Refining a nanobody against the aldehyde dehydrogenase PaaZ

A binding site that mixes charged side chains, hydrophobic groups and exposed loop backbone poses a chemical problem: a binder must cover the nonpolar surface while finding partners for the polar groups it takes out of water. The target here, the aldehyde dehydrogenase PaaZ from Actinomycetes, offers such a site.

Target sequence, possibly a single domain: MTEKSVREFAELTWDRHPLHLDPAYAAQTRFGGQIAHGALMLSLLLGLVKLDPRYVQCFYGLDDLKFRVPTYFGDIVRASSEVTEVRPRPDGQTAVVTCRGELKNQDDTTVLTGLFSFLVGGESTPASQAN

Starting nanobody: QVQLVESGGALVQPGGSLRLSCAASGFTSSDYTVRWYRQAPGKEREWVAGINSKTGKISYEDSVKGRFTISRDDARNTVYLQMNSLKPEDTAVYYCAAIIYDDDEPMGARRYWGQGTQVTVSS

Predicted complex (target, then binder):
């Protein structure tokens, strides 16, 4: 996690809270320094688990999201996930898959956990033969 | 009061060795991580190595793997960074930091810094 990434995320999302962007302000907080946006860490988890475009249609839902520890500049994170539930949909072609997702830092400390749900399908619809 | 005091910074020739020390006191929990960071002039402070007190997990930034070794002496409450095969690009102020965890608080972690110790690698 870099200061550049945090500043770019702030520009993209308009979340310019001094906790992320102002070292003097952040040093006075309970964290003792600047931390990455929680939403940035969530987005990194989704990018790092590398959702398979052949099956995943979209990110559908999120439950029980907890931020366990802050992420400081210079921290390195890795993601893991485990499928915990598959609920077939009535169409017989799609399902909602729920995963327990986790982000850990370089010290093997859990940064965030949550239940991530995805709409998945078997295959893309083929192009019409009339084309 | 949490205090971290670094020592051992010096001027050394390329290829030389140094051992940095981080003496710790006033920790409120046995669940913490000690990290070494470094900051070269005009650059951002960067993580170098870490050791988790609870799990014993040790980790290194790629450019120092095989050259630097982090260790802990529980009896002295001191964490060391053994730096071997030093290069001019290792020149920086080295900072000890601790992240102390509190399971009873939401997002219960706080980072504390030492004062830094200067390491200079030049001929």

Every structure and outcome here comes from a computed prediction, with nothing measured in a laboratory. Residues are numbered sequentially along each chain, without an antibody numbering scheme. Each round mutates the parent, meaning the best design so far.

Of the nanobody's three binding loops, CDR1 starts out facing target D75 and D107, CDR2 meets target Q106 and D108, and CDR3 lies across the target loops around F31 and P70.

Round 1. In CDR3, A109 rests against target V69 and P70. What does A109G do?

Result: Predicted affinity is about level, and the parent stays. G109 only grazes target F31, P70 and Y72, while binder G108 gains a backbone hydrogen bond with target R68, which may offset the lost packing.

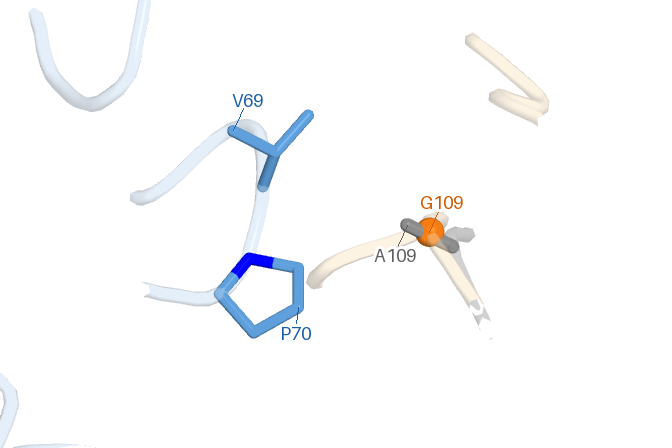
A109G beside target V69 and P70, with the old side chain in gray, the new in orange and target residues in blue. Dashes in these pictures mark polar contacts in a single prediction; the text follows the consensus of the predictions, so the two can differ.

Round 2. K57 in CDR2 lies against target D108, and the backbone of P106 in CDR3 hydrogen-bonds to target R30. How do K57Y and P106A fare together?

Result: The variant ranks far lower and has no reliable pose. Losing a positive charge near an aspartate or losing proline's rigidity could matter, but the two cannot be separated.

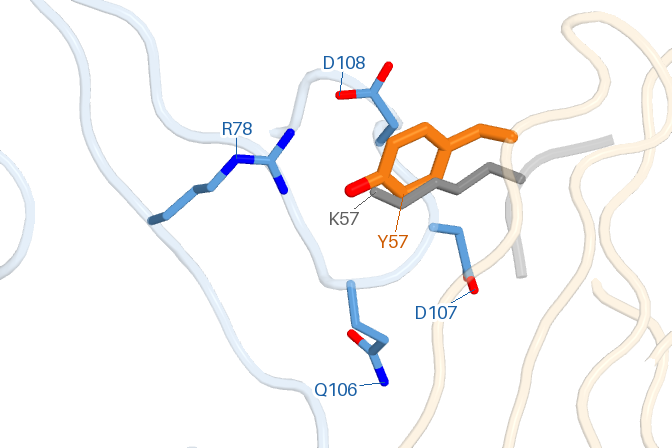
K57Y with target R78, Q106, D107 and D108.

Round 3. T33 in CDR1 touches target D107, while D31 in CDR1 and D103 in CDR3 make no steady contact. What follows from D31N, T33V and D103L?

Result: Predicted affinity rises, and this becomes the parent. V33 still touches target D107, N31 stays free, and L103 brushes target V69. Binder Y37 gains a hydrogen bond to target D75, and binder K57 a salt bridge with target D108. Shedding negative charge may ease the approach to this acidic patch, though no single mutation can take the credit.

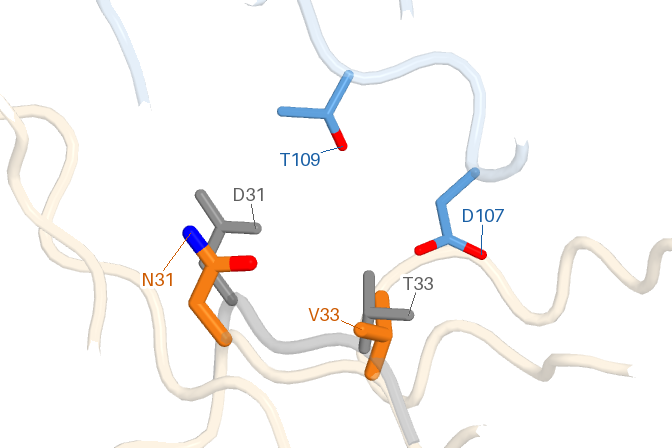
T33V and D31N with target D107 and T109.

Round 4. R35 in CDR1 forms salt bridges with target D75 and D107, and Y101 in CDR3 sits against target V69 and T109. What happens with R35Y and Y101L?

Result: The pair is strongly disfavored by the calculation, which cannot place it with confidence. Tyrosine cannot replace arginine's charge pairing, a plausible cause, but Y101L may also contribute.

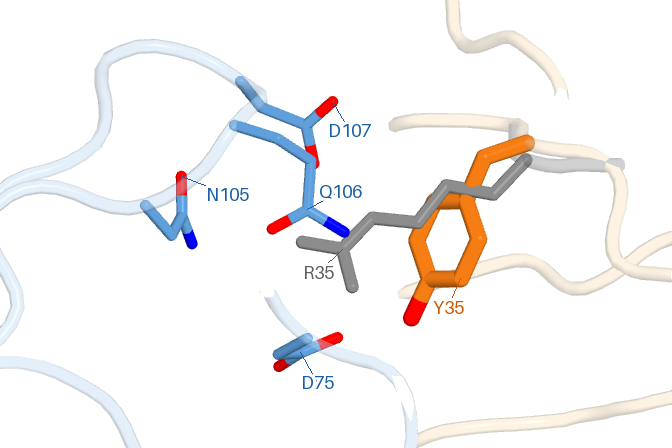
R35Y, laid onto the parent's pose, with target D75, N105, Q106 and D107.

Round 5. Binder V33 touches target D107, while in CDR3 I99 meets target Y72 and A109 meets target P70. How does a design with V33M, I99R and A109L compare?

Result: It comes out far behind in the prediction, without a dependable pose. A charge in place of hydrophobic packing, or crowding by larger side chains, could be responsible.

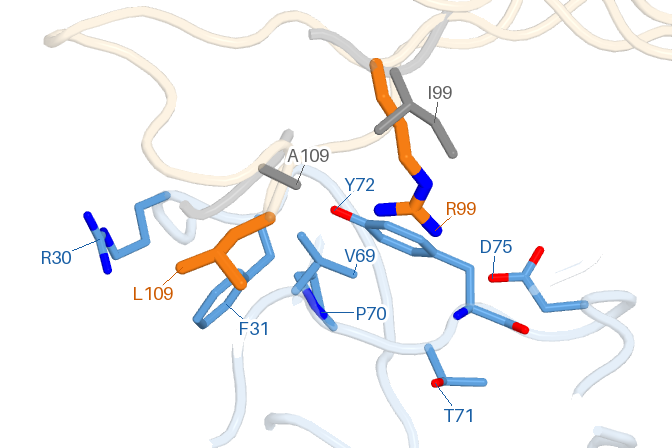
A109L and I99R, laid onto the parent's pose, with target residues including V69, P70 and Y72.

Round 6. R110 in CDR3 hydrogen-bonds to the backbone of target T29 and lies along target R30, F31 and G32. What is the effect of R110W?

Result: The ranking barely moves, and the parent is kept. W110 packs only against target R30. Binder Y37 and K57 lose their recently gained bonds, binder R111 loses its backbone bond with target F31, and binder E44 nears the like-charged target E3. New hydrogen bonds, from binder N52 to target D107 and binder M107 to target R30, may compensate.

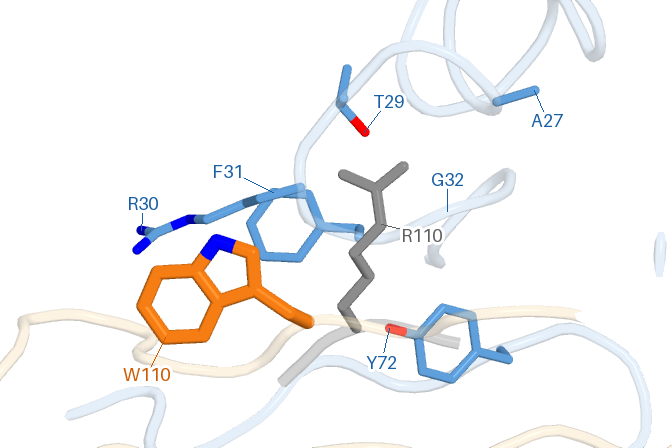
R110W with target residues including T29, R30, F31 and G32.

Round 7. I58 in CDR2 has no steady contact. R111 in CDR3 packs against target Y72 and hydrogen-bonds through its backbone to target F31 and Y72. What do I58T and R111L do?

Result: The variant is expected to be a much stronger binder and becomes the parent. L111 keeps the same contacts, and T58 stays off the target. In the framework, E44 now meets target T2 and W47 forms a backbone bond with target G74, while binder Y101 gains packing on target D107. Leucine may suit the aromatic ring of target Y72 better than a charged chain does, although I58T could help indirectly.

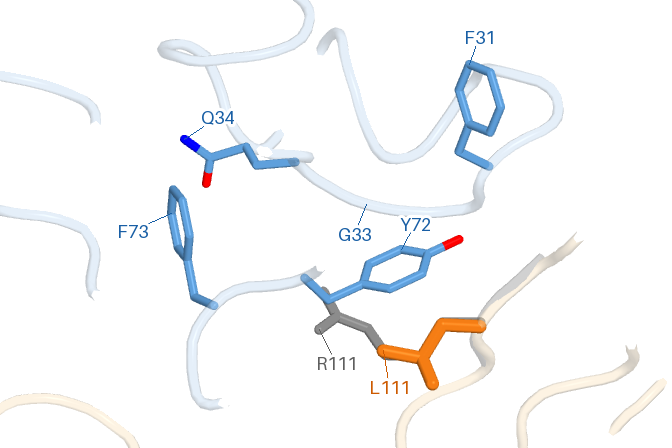
R111L with target F31, G33, Q34, Y72 and F73.

Round 8. S59 in CDR2 hydrogen-bonds to the backbone of target Q106. How does S59E fare?

Result: Predicted affinity falls. E59 trades that bond for contact with target I76. Binder R35 and Y37 shift to the backbone of target F73, giving up their respective links to target D107 and D75. A new salt bridge from binder E44 to target R7 apparently cannot repay this disturbance of the acidic patch.

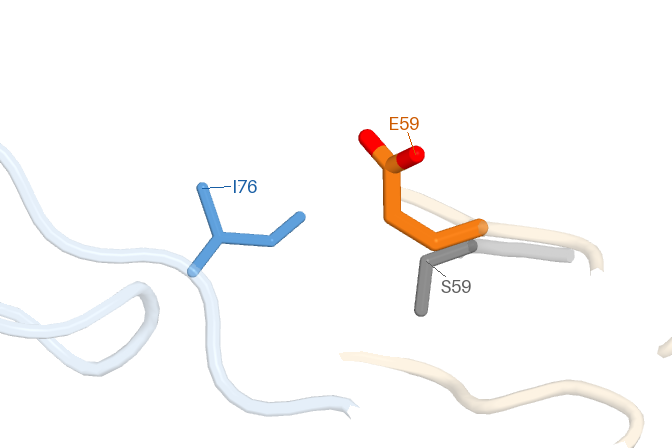
S59E beside target I76, with the parent laid onto the new pose.

Round 9. Binder Y101 now packs against target V69, D107 and T109 and hydrogen-bonds to target N105 and D107. Binder A109 touches target P70, and binder L111 holds target F31 and Y72. What comes of Y101D, A109Y and L111R?

Result: The design ranks far lower, and its pose is uncertain. It puts an acid near target D107, adds bulk near target P70 and reverses part of round 7, any of which might be costly.

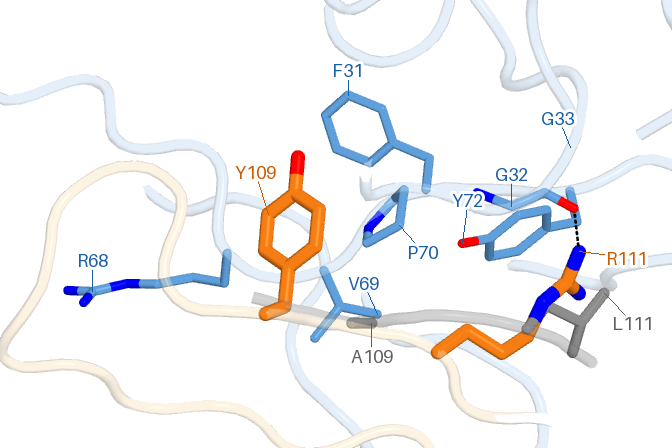
A109Y and L111R with target residues including F31, V69, P70 and Y72.

Round 10. Binder V33 rests on target D107. What does V33L change?

Result: Predicted affinity is essentially unchanged, so valine stays. L33 makes the same contact, suggesting room for an extra carbon but no reward for it.

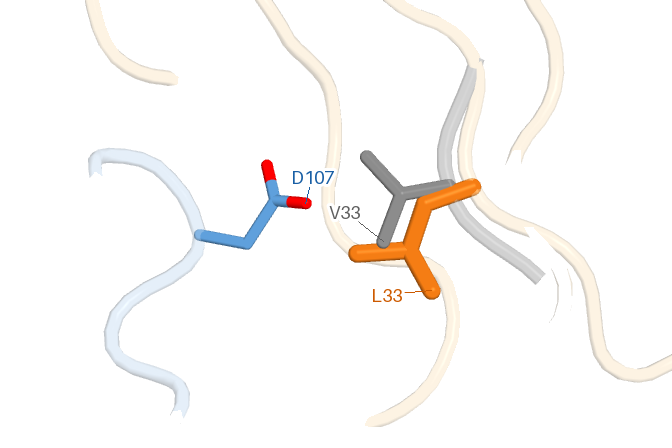
V33L beside target D107.

Round 11. G108 in CDR3 shares a backbone-to-backbone hydrogen bond with target R68. What happens with G108I?

Result: Predicted affinity falls sharply. I108 loses that bond and only skims target R30, while binder P106 loses its own bond to that arginine. Glycine probably permits a close approach or loop shape that a branched side chain prevents.

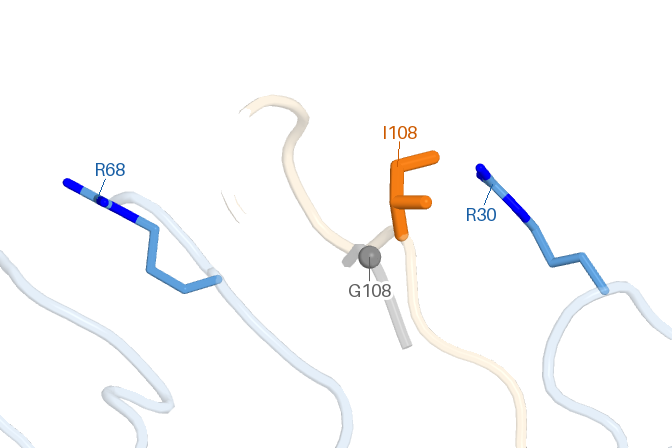
G108I with target R30 and R68.

Round 12. Binder Y101 links target V69 to the target loop around D107, and binder G108 pairs with target R68. How do Y101L and G108Y fare?

Result: The variant comes out far behind in the prediction. L101 has no lasting contact, and Y108 hardly reaches target R30. Binder E105 and P106 lose their links to target R30, and binder L111 its hydrogen bond to target Y72, suggesting that much of CDR3 is unseated.

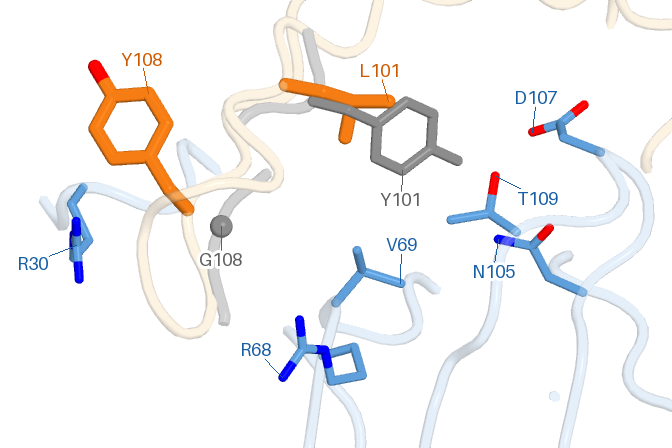
Y101L and G108Y with target residues including R30, R68, V69 and D107.

Round 13. Binder Y101 supplies both ring packing and hydrogen bonds around target V69, N105 and D107. What does Y101G do alone?

Result: It is expected to be a much weaker binder. G101 makes no steady contact, binder I99 leaves target Y72, and binder E105 and P106 lose their bonds to target R30. The tyrosine seems to position the surrounding loop as well as grip the target.

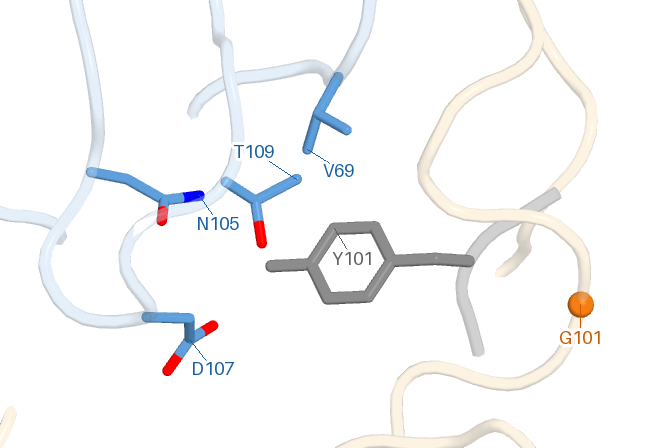
Y101G with target V69, N105, D107 and T109.

Round 14. Binder L111 lies against target Y72, with backbone hydrogen bonds to target F31 and Y72. What follows from L111I?

Result: The mutation is favored by the calculation and is carried forward. I111 retains those contacts and adds packing against target G32. Since the two residues are isomers, branching nearer the backbone probably gives a closer fit.

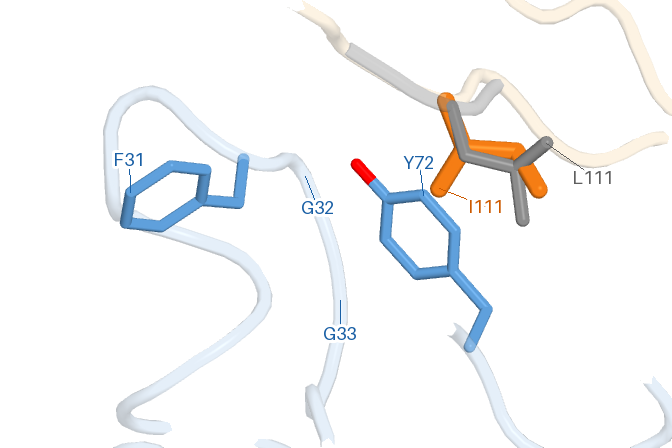
L111I with target F31, G32, G33 and Y72.

Round 15. Binder V33 touches target D107, and binder R35 pairs with target D75 and D107. Binder R110 bonds to the backbone of target T29 and R30 and rests on target F31 and G32. What do V33L, R35W and R110L do?

Result: The variant ranks far lower, with no trustworthy pose. V33L alone is neutral in round 10 and position 110 tolerates tryptophan in round 6, so suspicion falls on R35W and its lost charge, though R110L is untested alone.

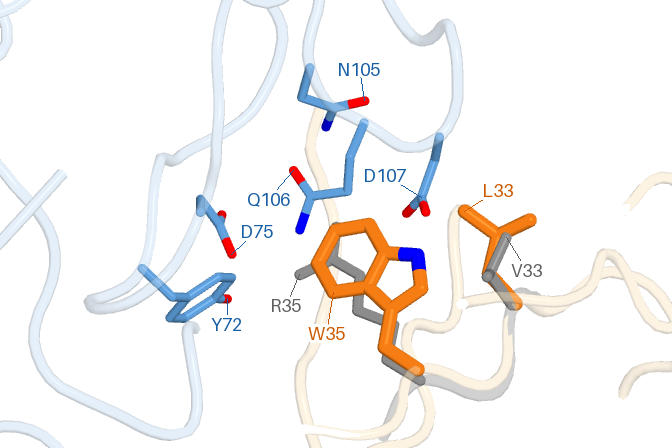
R35W and V33L, laid onto the parent's pose, with target residues including D75 and D107.

The best design comes from round 14. It carries D31N, T33V, I58T, D103L and R111I, has a confidently modelled interface, and is expected to be a much stronger binder than the start.

Final sequence: QVQLVESGGALVQPGGSLRLSCAASGFTSSNYVVRWYRQAPGKEREWVAGINSKTGKTSYEDSVKGRFTISRDDARNTVYLQMNSLKPEDTAVYYCAAIIYDLDEPMGARIYWGQGTQVTVSS

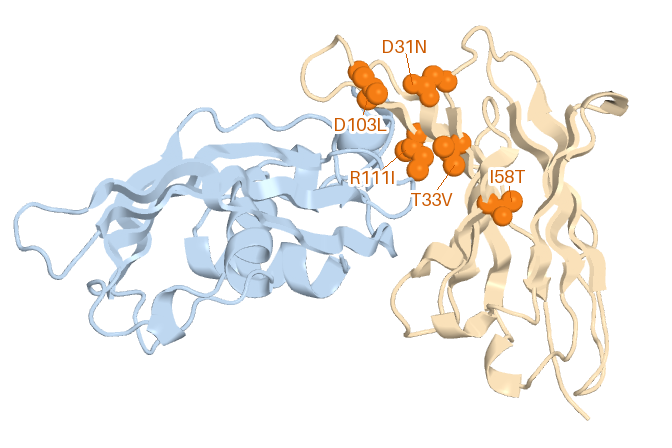
The final complex, with the target in pale blue, the binder in pale orange and side chains that differ from the start as orange spheres.

The predictions favor a binder that meets the target's acidic patch with positive charge and hydrogen-bond donors. Binder R35 pairs with target D75 and D107, binder Y37 with target D75, and binder K57 with target D108, although none is tested alone. Framework W47 packs alongside, on target I76 and Q106.

In CDR3, the clearest predicted preferences are tyrosine at 101, glycine at 108 and isoleucine at 111. Binder I99 and M107 add hydrophobic cover over target Y72, F31, V69 and P70. There is some freedom at binder positions 33 (valine or leucine), 109 (alanine or glycine) and 110 (arginine or tryptophan).

The calculations argue against bulk at binder position 108, removing the ring at 101 and glutamate at 59. Less certainly, because the evidence comes from combined mutations, they also disfavor losing the charge at 35 or 57, replacing the proline at 106, putting a charge at 99 and enlarging 109.